The starting design was a 72-residue minibinder that rested its second and third helices, and the loop between them, against a DUF1579 domain-containing protein from Myxococcus.

Target sequence: MMSQDWNATNAPTAAFDSGAEHRLLNRWVGRWEGPTRTWFDPSGAPEESRTQACVEALLGGRFVRWDYHSTAMGQPHAGQLIVGFDGMEKQFTVAWVDSFHMSANMMVSTGTPREDGRVSVLGSYAAGTCDEQGVTSSQRWGWRTVIHQPDADTLVLESFNISPEGHEDRAVETRLTRRREA

Starting binder: MSKHEIVLELLREMIRLAKEEGNKGNEIELKSIRRIVLDNPELDPERTVEWLKKRFPKYREVVEEYEALVKA

Predicted complex (target, then binder):
């Protein structure tokens, strides 16, 4: 049994390219910023904020990681996405953490490839609710996230809340423009 | 009562006021906000109350009452 010193030259650093889905993910690599809108009432005025994000390739481009920060309800928050594509299962997977939207939980969402270039993934979460009598309960909600790059310098992320009854409403929209080094 | 619980009680009172006025939009939004605060006990209570005061100027008086409790 041989052991080797861990160092950067032994890590998987070769560019990975196994098809269109991985190329799509890797086109997101870069630095981004732009407005975020958050709807607490789907039919009402959104709260406006601004997001800064960095997307990096992981493990030779097998995955990408988003690191972002923004504000919500007048307070800073941050989050991360790790996004991959399983060629055997033909499935995108997104692991998501966020200090405001997810607290200390992680959401894992999945979706099959689309021909329109959108990555659409569906997950779920447990949320507390109050009934008309003020009684608090926990119910299972759906959460859809759609990531679309309409051109090289624009990324659009849209998230949708799906009630336990199946009603889907826009919850968050972030429209990013690629940043260039000063 | 913790400051987090004080914010939850403020939101309950604001929801009651919205219902009394028949303001369905405020009722929906405030219920959503209360769910978020319930799920995020680490939110800063003073910043949350300041944000509520700006977002819902109609309820400023009750928000200021609870603001005093959160800052005490």
């Amino acid at each position: 049994m041989m052991s080797q010193d861990w160092n950067a030259t032994n890590a998987p650093t070769a560019a990975f390219d196994s098809g269109a889905e991985h190329r799509l993910l890797n086109r997101w690599v870069g630095r981004w910023e732009g407005p975020t809108r958050t709807w607490f009432d789907p039919s009402g005025a959104p709260e406006e904020s601004r997001t800064q994000a960095c997307v990096e390739a992981l493990l030779g481009g097998r995955f990408v990681r988003w690191d972002y920060h923004s504000t919500a309800m007048g307070q800073p928050h941050a989050g991360q996405l790790i996004v991959g594509f399983d060629g055997m299962e033909k499935q995108f997977t997104v692991a998501w953490v966020d200090s405001f939207h997810m607290s200390a939980n992680m959401m894992v969402s999945t979706g099959t490839p689309r021909e329109d270039g959108r990555v659409s993934v569906l997950g779920s979460y447990a949320a507390g609710t109050c009934d008309e009598q003020g009684v608090t309960s926990s119910q299972r909600w759906g959460w859809r996230t759609v990531i679309h790059q309409p051109d090289a310098d624009t990324l659009v992320l849209e998230s949708f809340n799906i009630s336990p009854e199946g009603h889907e409403d826009r919850a968050v929209e972030t429209r990013l423009t690629r940043r260039r080094e000063a | 009562m913790s400051k987090h619980e004080i914010v939850l009680e403020l939101l309950r009172e604001m929801i009651r006021l919205a219902k009394e006025e028949g303001n369905k939009g405020n009722e929906i939004e405030l219920k959503s906000i209360r769910r978020i605060v319930l799920d995020n006990p680490e939110l800063d209570p003073e910043r949350t109350v300041e944000w509520l005061k700006k977002r819902f100027p109609k309820y400023r008086e009750v928000v200021e009452e609870y603001e005093a409790l959160v800052k005490a």

All structures here were generated by a model, and the effects on binding were predicted from them, not measured.

On helix 2, the binder's E29, S32, I33 and I36 gathered around the target's F40, with I36 also reaching its F100. The binder's loop and the start of helix 3 met the target's Q75. Farther along, the binder's W51 lay against the target's F40, E47 and M73. This design was the first reference, meaning the best design so far, on which each mutant was built and against which it was judged.

## Mutant 1: I33Y/R35F/V37F

All three edits fell on helix 2. I33 had packed against the target's F40, while R35 only grazed its A127, G128 and N161, and V37 its M73. Introducing I33Y/R35F/V37F left predicted affinity about the same, so the reference stayed.

Y33 reached the target's M73 as well as F40, but neither phenylalanine found a lasting partner. Elsewhere, hydrogen bonds appeared to the target's S103 and P46, while one to F100 and some packing on F40 and D41 disappeared. Gains and losses may have cancelled.

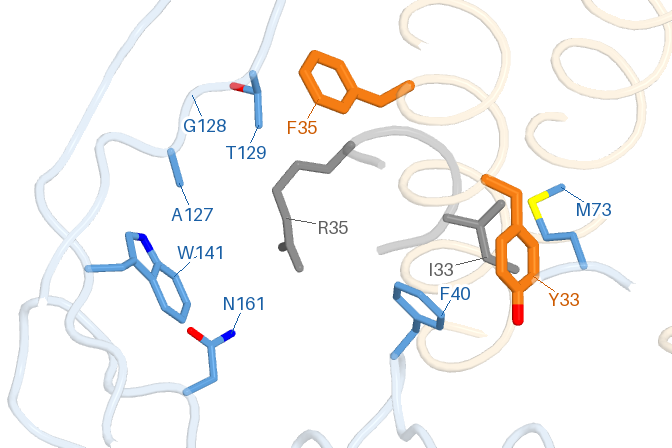
I33Y and R35F, with old side chains in gray, new ones in orange, and target residues including F40, M73 and W141 in blue. Dashes in these pictures mark polar contacts in a single prediction; the description keeps to bonds found in a majority of the models.

## Mutant 2: G25S

G25, on helix 2, had just brushed the target's D41. On this prediction, G25S made binding little different, and it was not kept. The serine hydrogen-bonded to D41, but a bond at the rim of an interface may do little more than replace one to water.

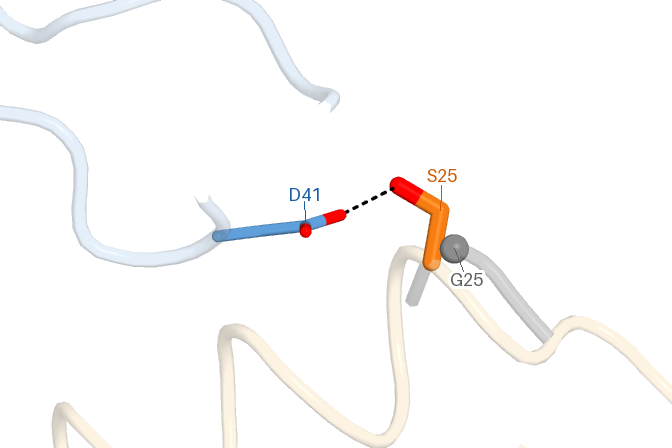
G25S beside the target's D41.

## Mutant 3: E29D

E29, on helix 2, had lain against the target's F40. Compared with the reference, E29D was predicted to reduce affinity sharply, and it was dropped. The model could not place this mutant reliably, so its contacts were uncertain. Aspartate keeps the charge but is one carbon shorter and less suited to helices, so lost reach or a less stable helix could have been responsible.

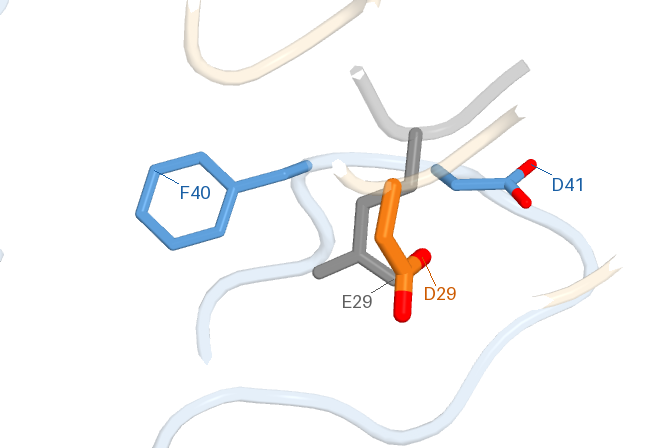
E29D with the target's F40 and D41.

## Mutant 4: R47H

On helix 3, R47 had packed against the target's Q75. Introducing R47H lowered predicted affinity, and the arginine stayed. Histidine still touched Q75, so the contacts did not explain the loss.

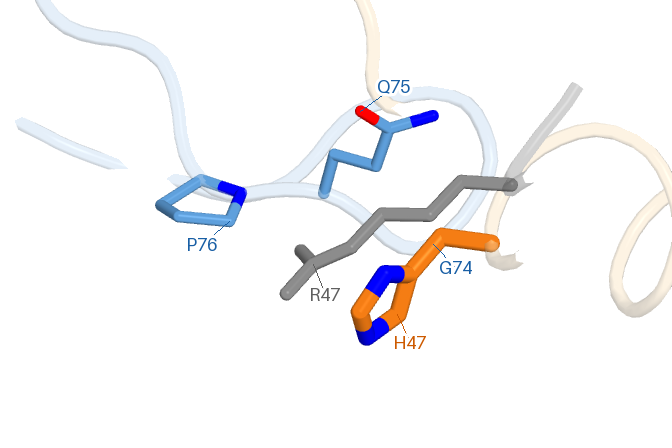
R47H near the target's G74, Q75 and P76.

## Mutant 5: W51S

W51, on helix 3, had covered the target's F40, E47 and M73 and hydrogen-bonded to E47. On this prediction, W51S made binding much weaker, and it was discarded. No trustworthy bound arrangement emerged, but a serine probably left bare much of the surface that the large ring had buried.

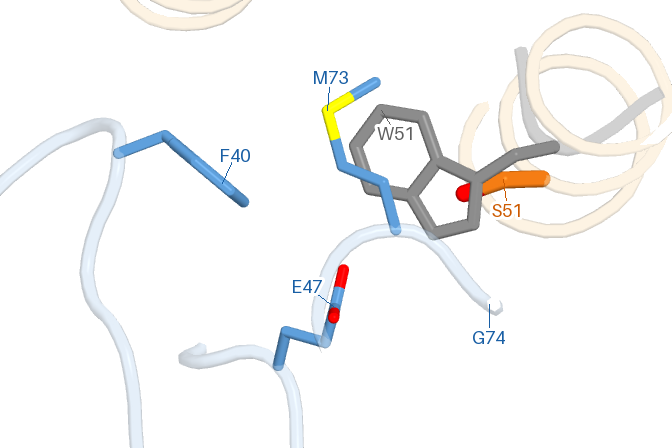
W51S with the target's F40, E47 and M73.

## Mutant 6: R35V

R35, on helix 2, had made only glancing contact with the target's A127, G128 and N161. Compared with the reference, R35V was predicted to roughly preserve affinity, and it was not adopted. Valine merely skimmed G128, suggesting that neither side chain contributed much in this setting.

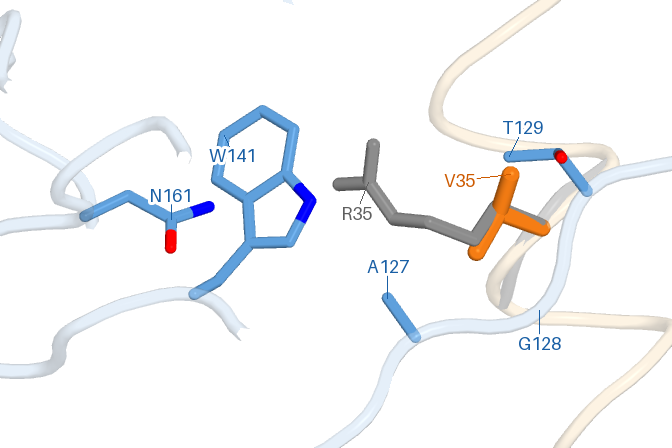
R35V near the target's A127, G128 and N161.

## Mutant 7: R34Q

R34, also on helix 2, had lightly touched the target's C130. Introducing R34Q raised predicted affinity, and this mutant became the reference.

The glutamine had no lasting contact with the target, but nearby residues gained some. The binder's R35 now packed against the target's W141, and its D39 met the target's A127 and hydrogen-bonded to the backbone of G128. Removing a long, charged side chain may have let this end of the helix settle closer to the target's strands.

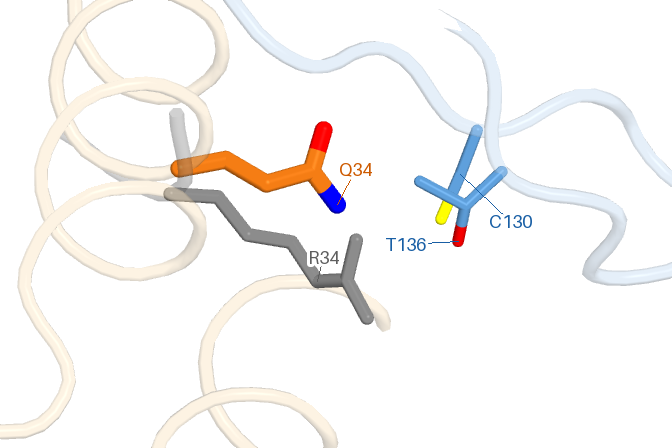
R34Q with the target's C130 and T136.

## Mutant 8: R35F

In the new reference, the binder's R35 lay against the target's W141. On this prediction, R35F made binding weaker, and it was set aside.

Phenylalanine packed against the target's A127 and G128 instead. The binder's D39 lost its hold on those residues and gained a backbone hydrogen bond to the target's S103, while the binder's L43 left the target's F100. The ring may have crowded D39 out without replacing arginine on W141.

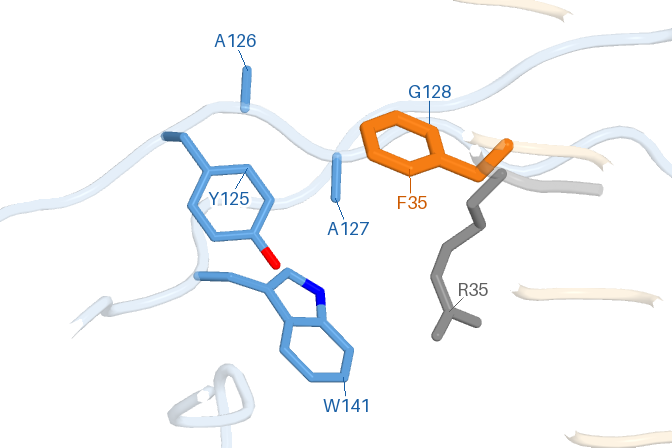
R35F among the target's A127, G128 and W141.

## Mutant 9: R35Q/L38R/D39L

Near the end of helix 2, R35 had rested on the target's W141, L38 had grazed its G128 and C130, and D39 had engaged its A127 and G128. Compared with the reference, R35Q/L38R/D39L was predicted to reduce affinity, and none of the edits was kept.

Q35 only brushed the target's G128 and T129, R38 found no steady partner, and L39 bonded through its backbone to the target's S103. The binder also lost S32's hydrogen bond to the target's F40 and L43's packing against its F100. A looser hold on the strands was a plausible cause, though no single edit could be blamed.

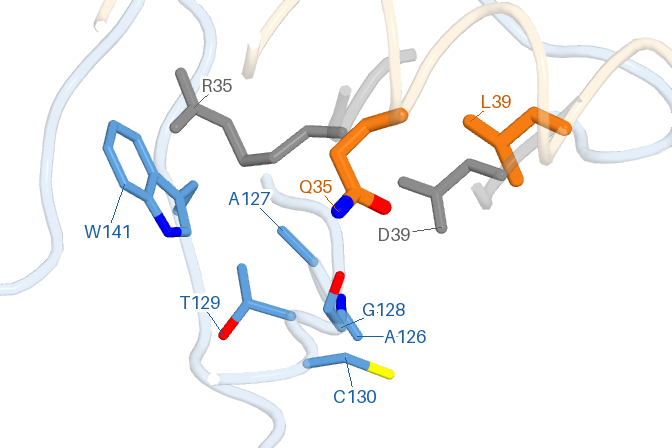
D39L and R35Q with the target's A127, G128, T129 and W141.

## Mutant 10: S32T/E42Y/R47V

S32, on helix 2, had packed against the target's F40 and hydrogen-bonded to its backbone. E42, in the loop, had no regular contact, and R47, on helix 3, had leaned on the target's Q75. Introducing S32T/E42Y/R47V raised predicted affinity, and all three edits joined R34Q in the reference.

T32 kept the serine's interactions, Y42 grazed the target's S103 and A104, and V47 covered its G74 as well as Q75. The binder's L38 also picked up the target's T136. Snugger packing may have helped, but the edits were not tested separately.

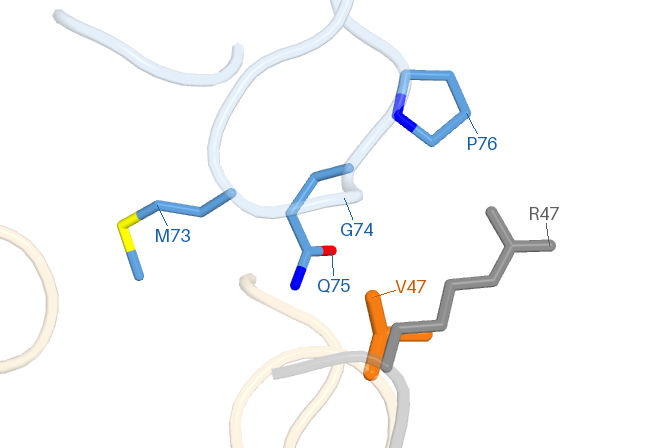
R47V beside the target's G74 and Q75.

## Mutant 11: R35D

The binder's R35 still rested on the target's W141. On this prediction, R35D made binding weaker, and the reference was unchanged. Aspartate touched the target's T129 instead. As with phenylalanine and glutamine, the W141 contact was gone, which suggested that a long, positively charged side chain suited that aromatic ring once R34Q was present.

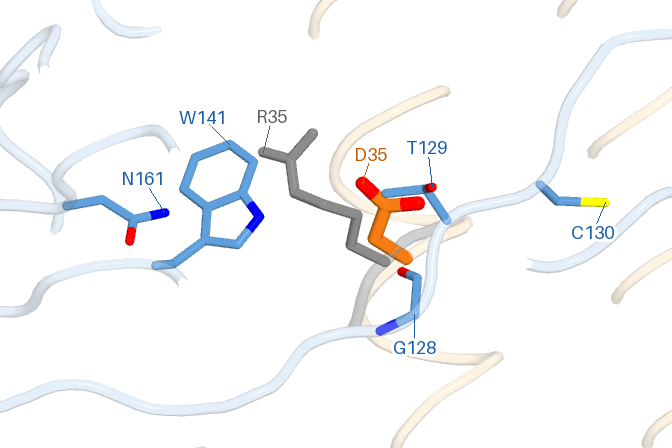
R35D near the target's T129 and W141.

## Mutant 12: D39N

D39, at the end of helix 2, had packed against the target's A127 and hydrogen-bonded to the backbone of G128. Compared with the reference, D39N was predicted to enhance affinity, and it was carried forward.

Asparagine made the same contacts, while the binder's R35 gained the target's T129 and its L38 lost the target's T136. That exchange offered no clear explanation. Possibly a neutral amide cost less than a charged carboxylate to draw out of water against this uncharged patch.

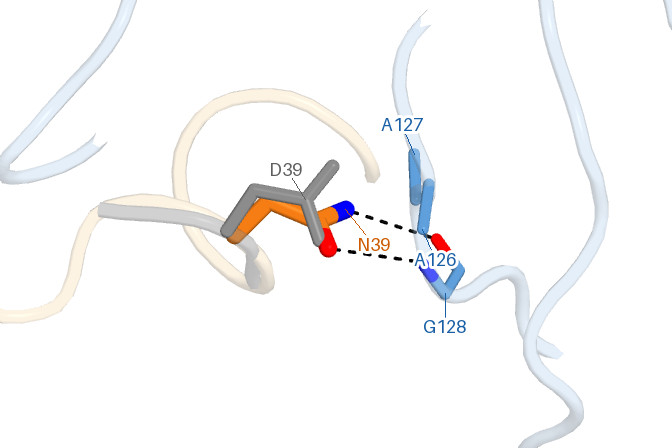
D39N alongside the target's A126, A127 and G128.

## Mutant 13: L43K

L43, in the binder's loop, had packed against the target's Q75 and F100. Introducing L43K lowered predicted affinity, so the leucine stayed. Lysine held on to F100 but not Q75, and the binder's I33 and I36 both lost the target's M73. A charge here probably disturbed a largely hydrophobic cluster.

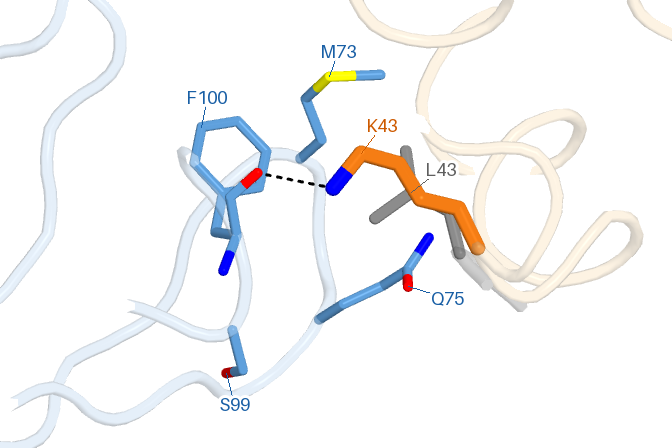
L43K with the target's M73, Q75 and F100.

## Mutant 14: N39Y

The binder's N39 had sat against the target's A127, bonded to the backbone of G128. On this prediction, N39Y left binding much as it was, and the asparagine was retained.

Tyrosine spread across the target's M102, S103, Y125 and A127, hydrogen-bonding to N105 and, through its own backbone, to S103. The wider contact may only have made up for losing the G128 bond and accommodating a bulky ring.

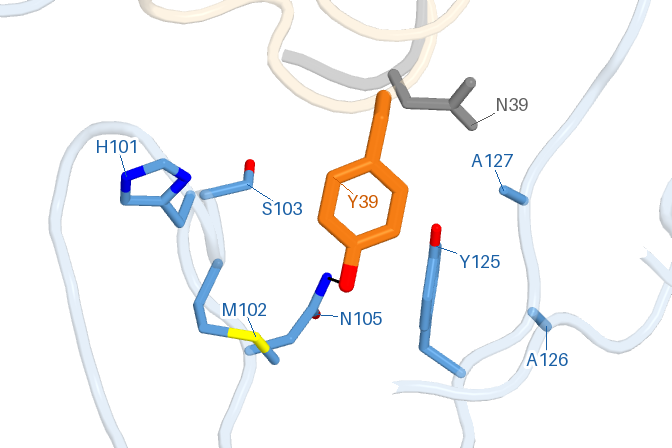
N39Y among the target's M102, S103, N105, Y125 and A127.

## Mutant 15: W51Y

On helix 3, W51 still spanned the target's F40, E47 and M73, with a hydrogen bond to E47. Compared with the reference, W51Y was predicted to roughly preserve affinity, and the tryptophan stayed.

Tyrosine gave up F40 but kept the other packing and the hydrogen bond, while the binder's Q34 gained the target's C130. Set beside W51S, this suggested that an aromatic ring with a hydrogen-bond donor was enough here.

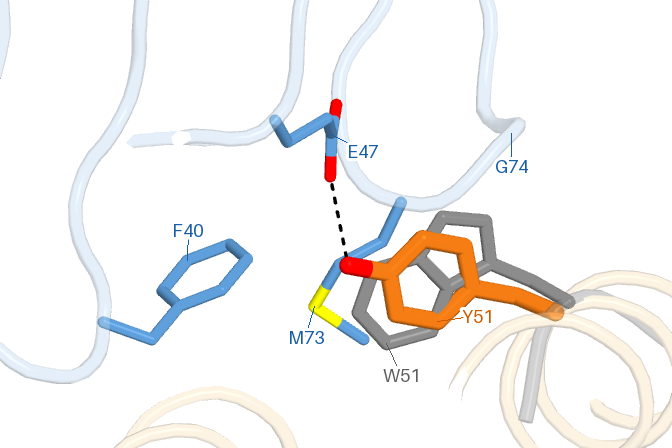
W51Y with the target's F40, E47 and M73.

## The final design

The best design was mutant 12, which carried S32T/R34Q/D39N/E42Y/R47V. It was predicted to bind far better than the start, and its interface was modelled with confidence.

Final binder: MSKHEIVLELLREMIRLAKEEGNKGNEIELKTIQRIVLNNPYLDPEVTVEWLKKRFPKYREVVEEYEALVKA

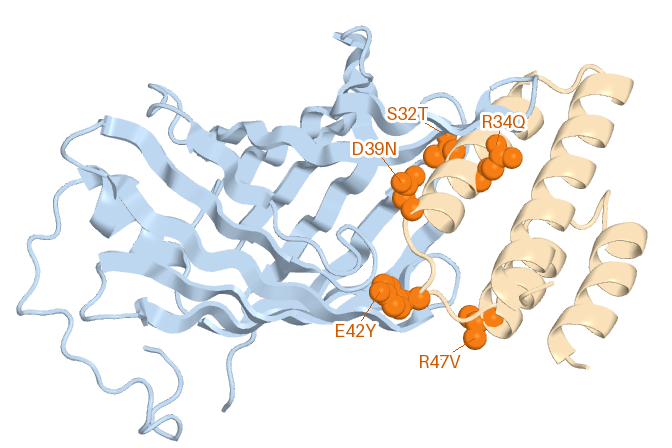
The final complex, with the target in pale blue, the binder in pale orange, and side chains that differ from the start as orange spheres.

## What this target wants

The predictions favored a largely hydrophobic core, with the binder's I33, I36, L43 and W51 covering the target's F40, M73 and F100. Binder position 51 did best with an aromatic donor to the target's E47, either tryptophan or tyrosine. Position 43 preferred leucine to lysine, and position 29 strongly preferred glutamate to aspartate.

Around that core, the favored design used polar side chains for hydrogen bonds: T32 to the backbone of the target's F40, N40 to its S99, F100 and S103, and T48 to its Q75. Along the target's strands, the predictions preferred neutral amides at binder positions 34 and 39 to the original charges, with tyrosine also tolerated at 39. Once Q34 was in place, they favored arginine at 35, against the target's W141.

The predictions argued against shortening the binder's E29, shrinking W51 to serine, putting lysine at 43 or histidine at 47, and replacing R35 once it was engaged. Extra contacts alone, as with G25S and N39Y, brought no clear predicted gain.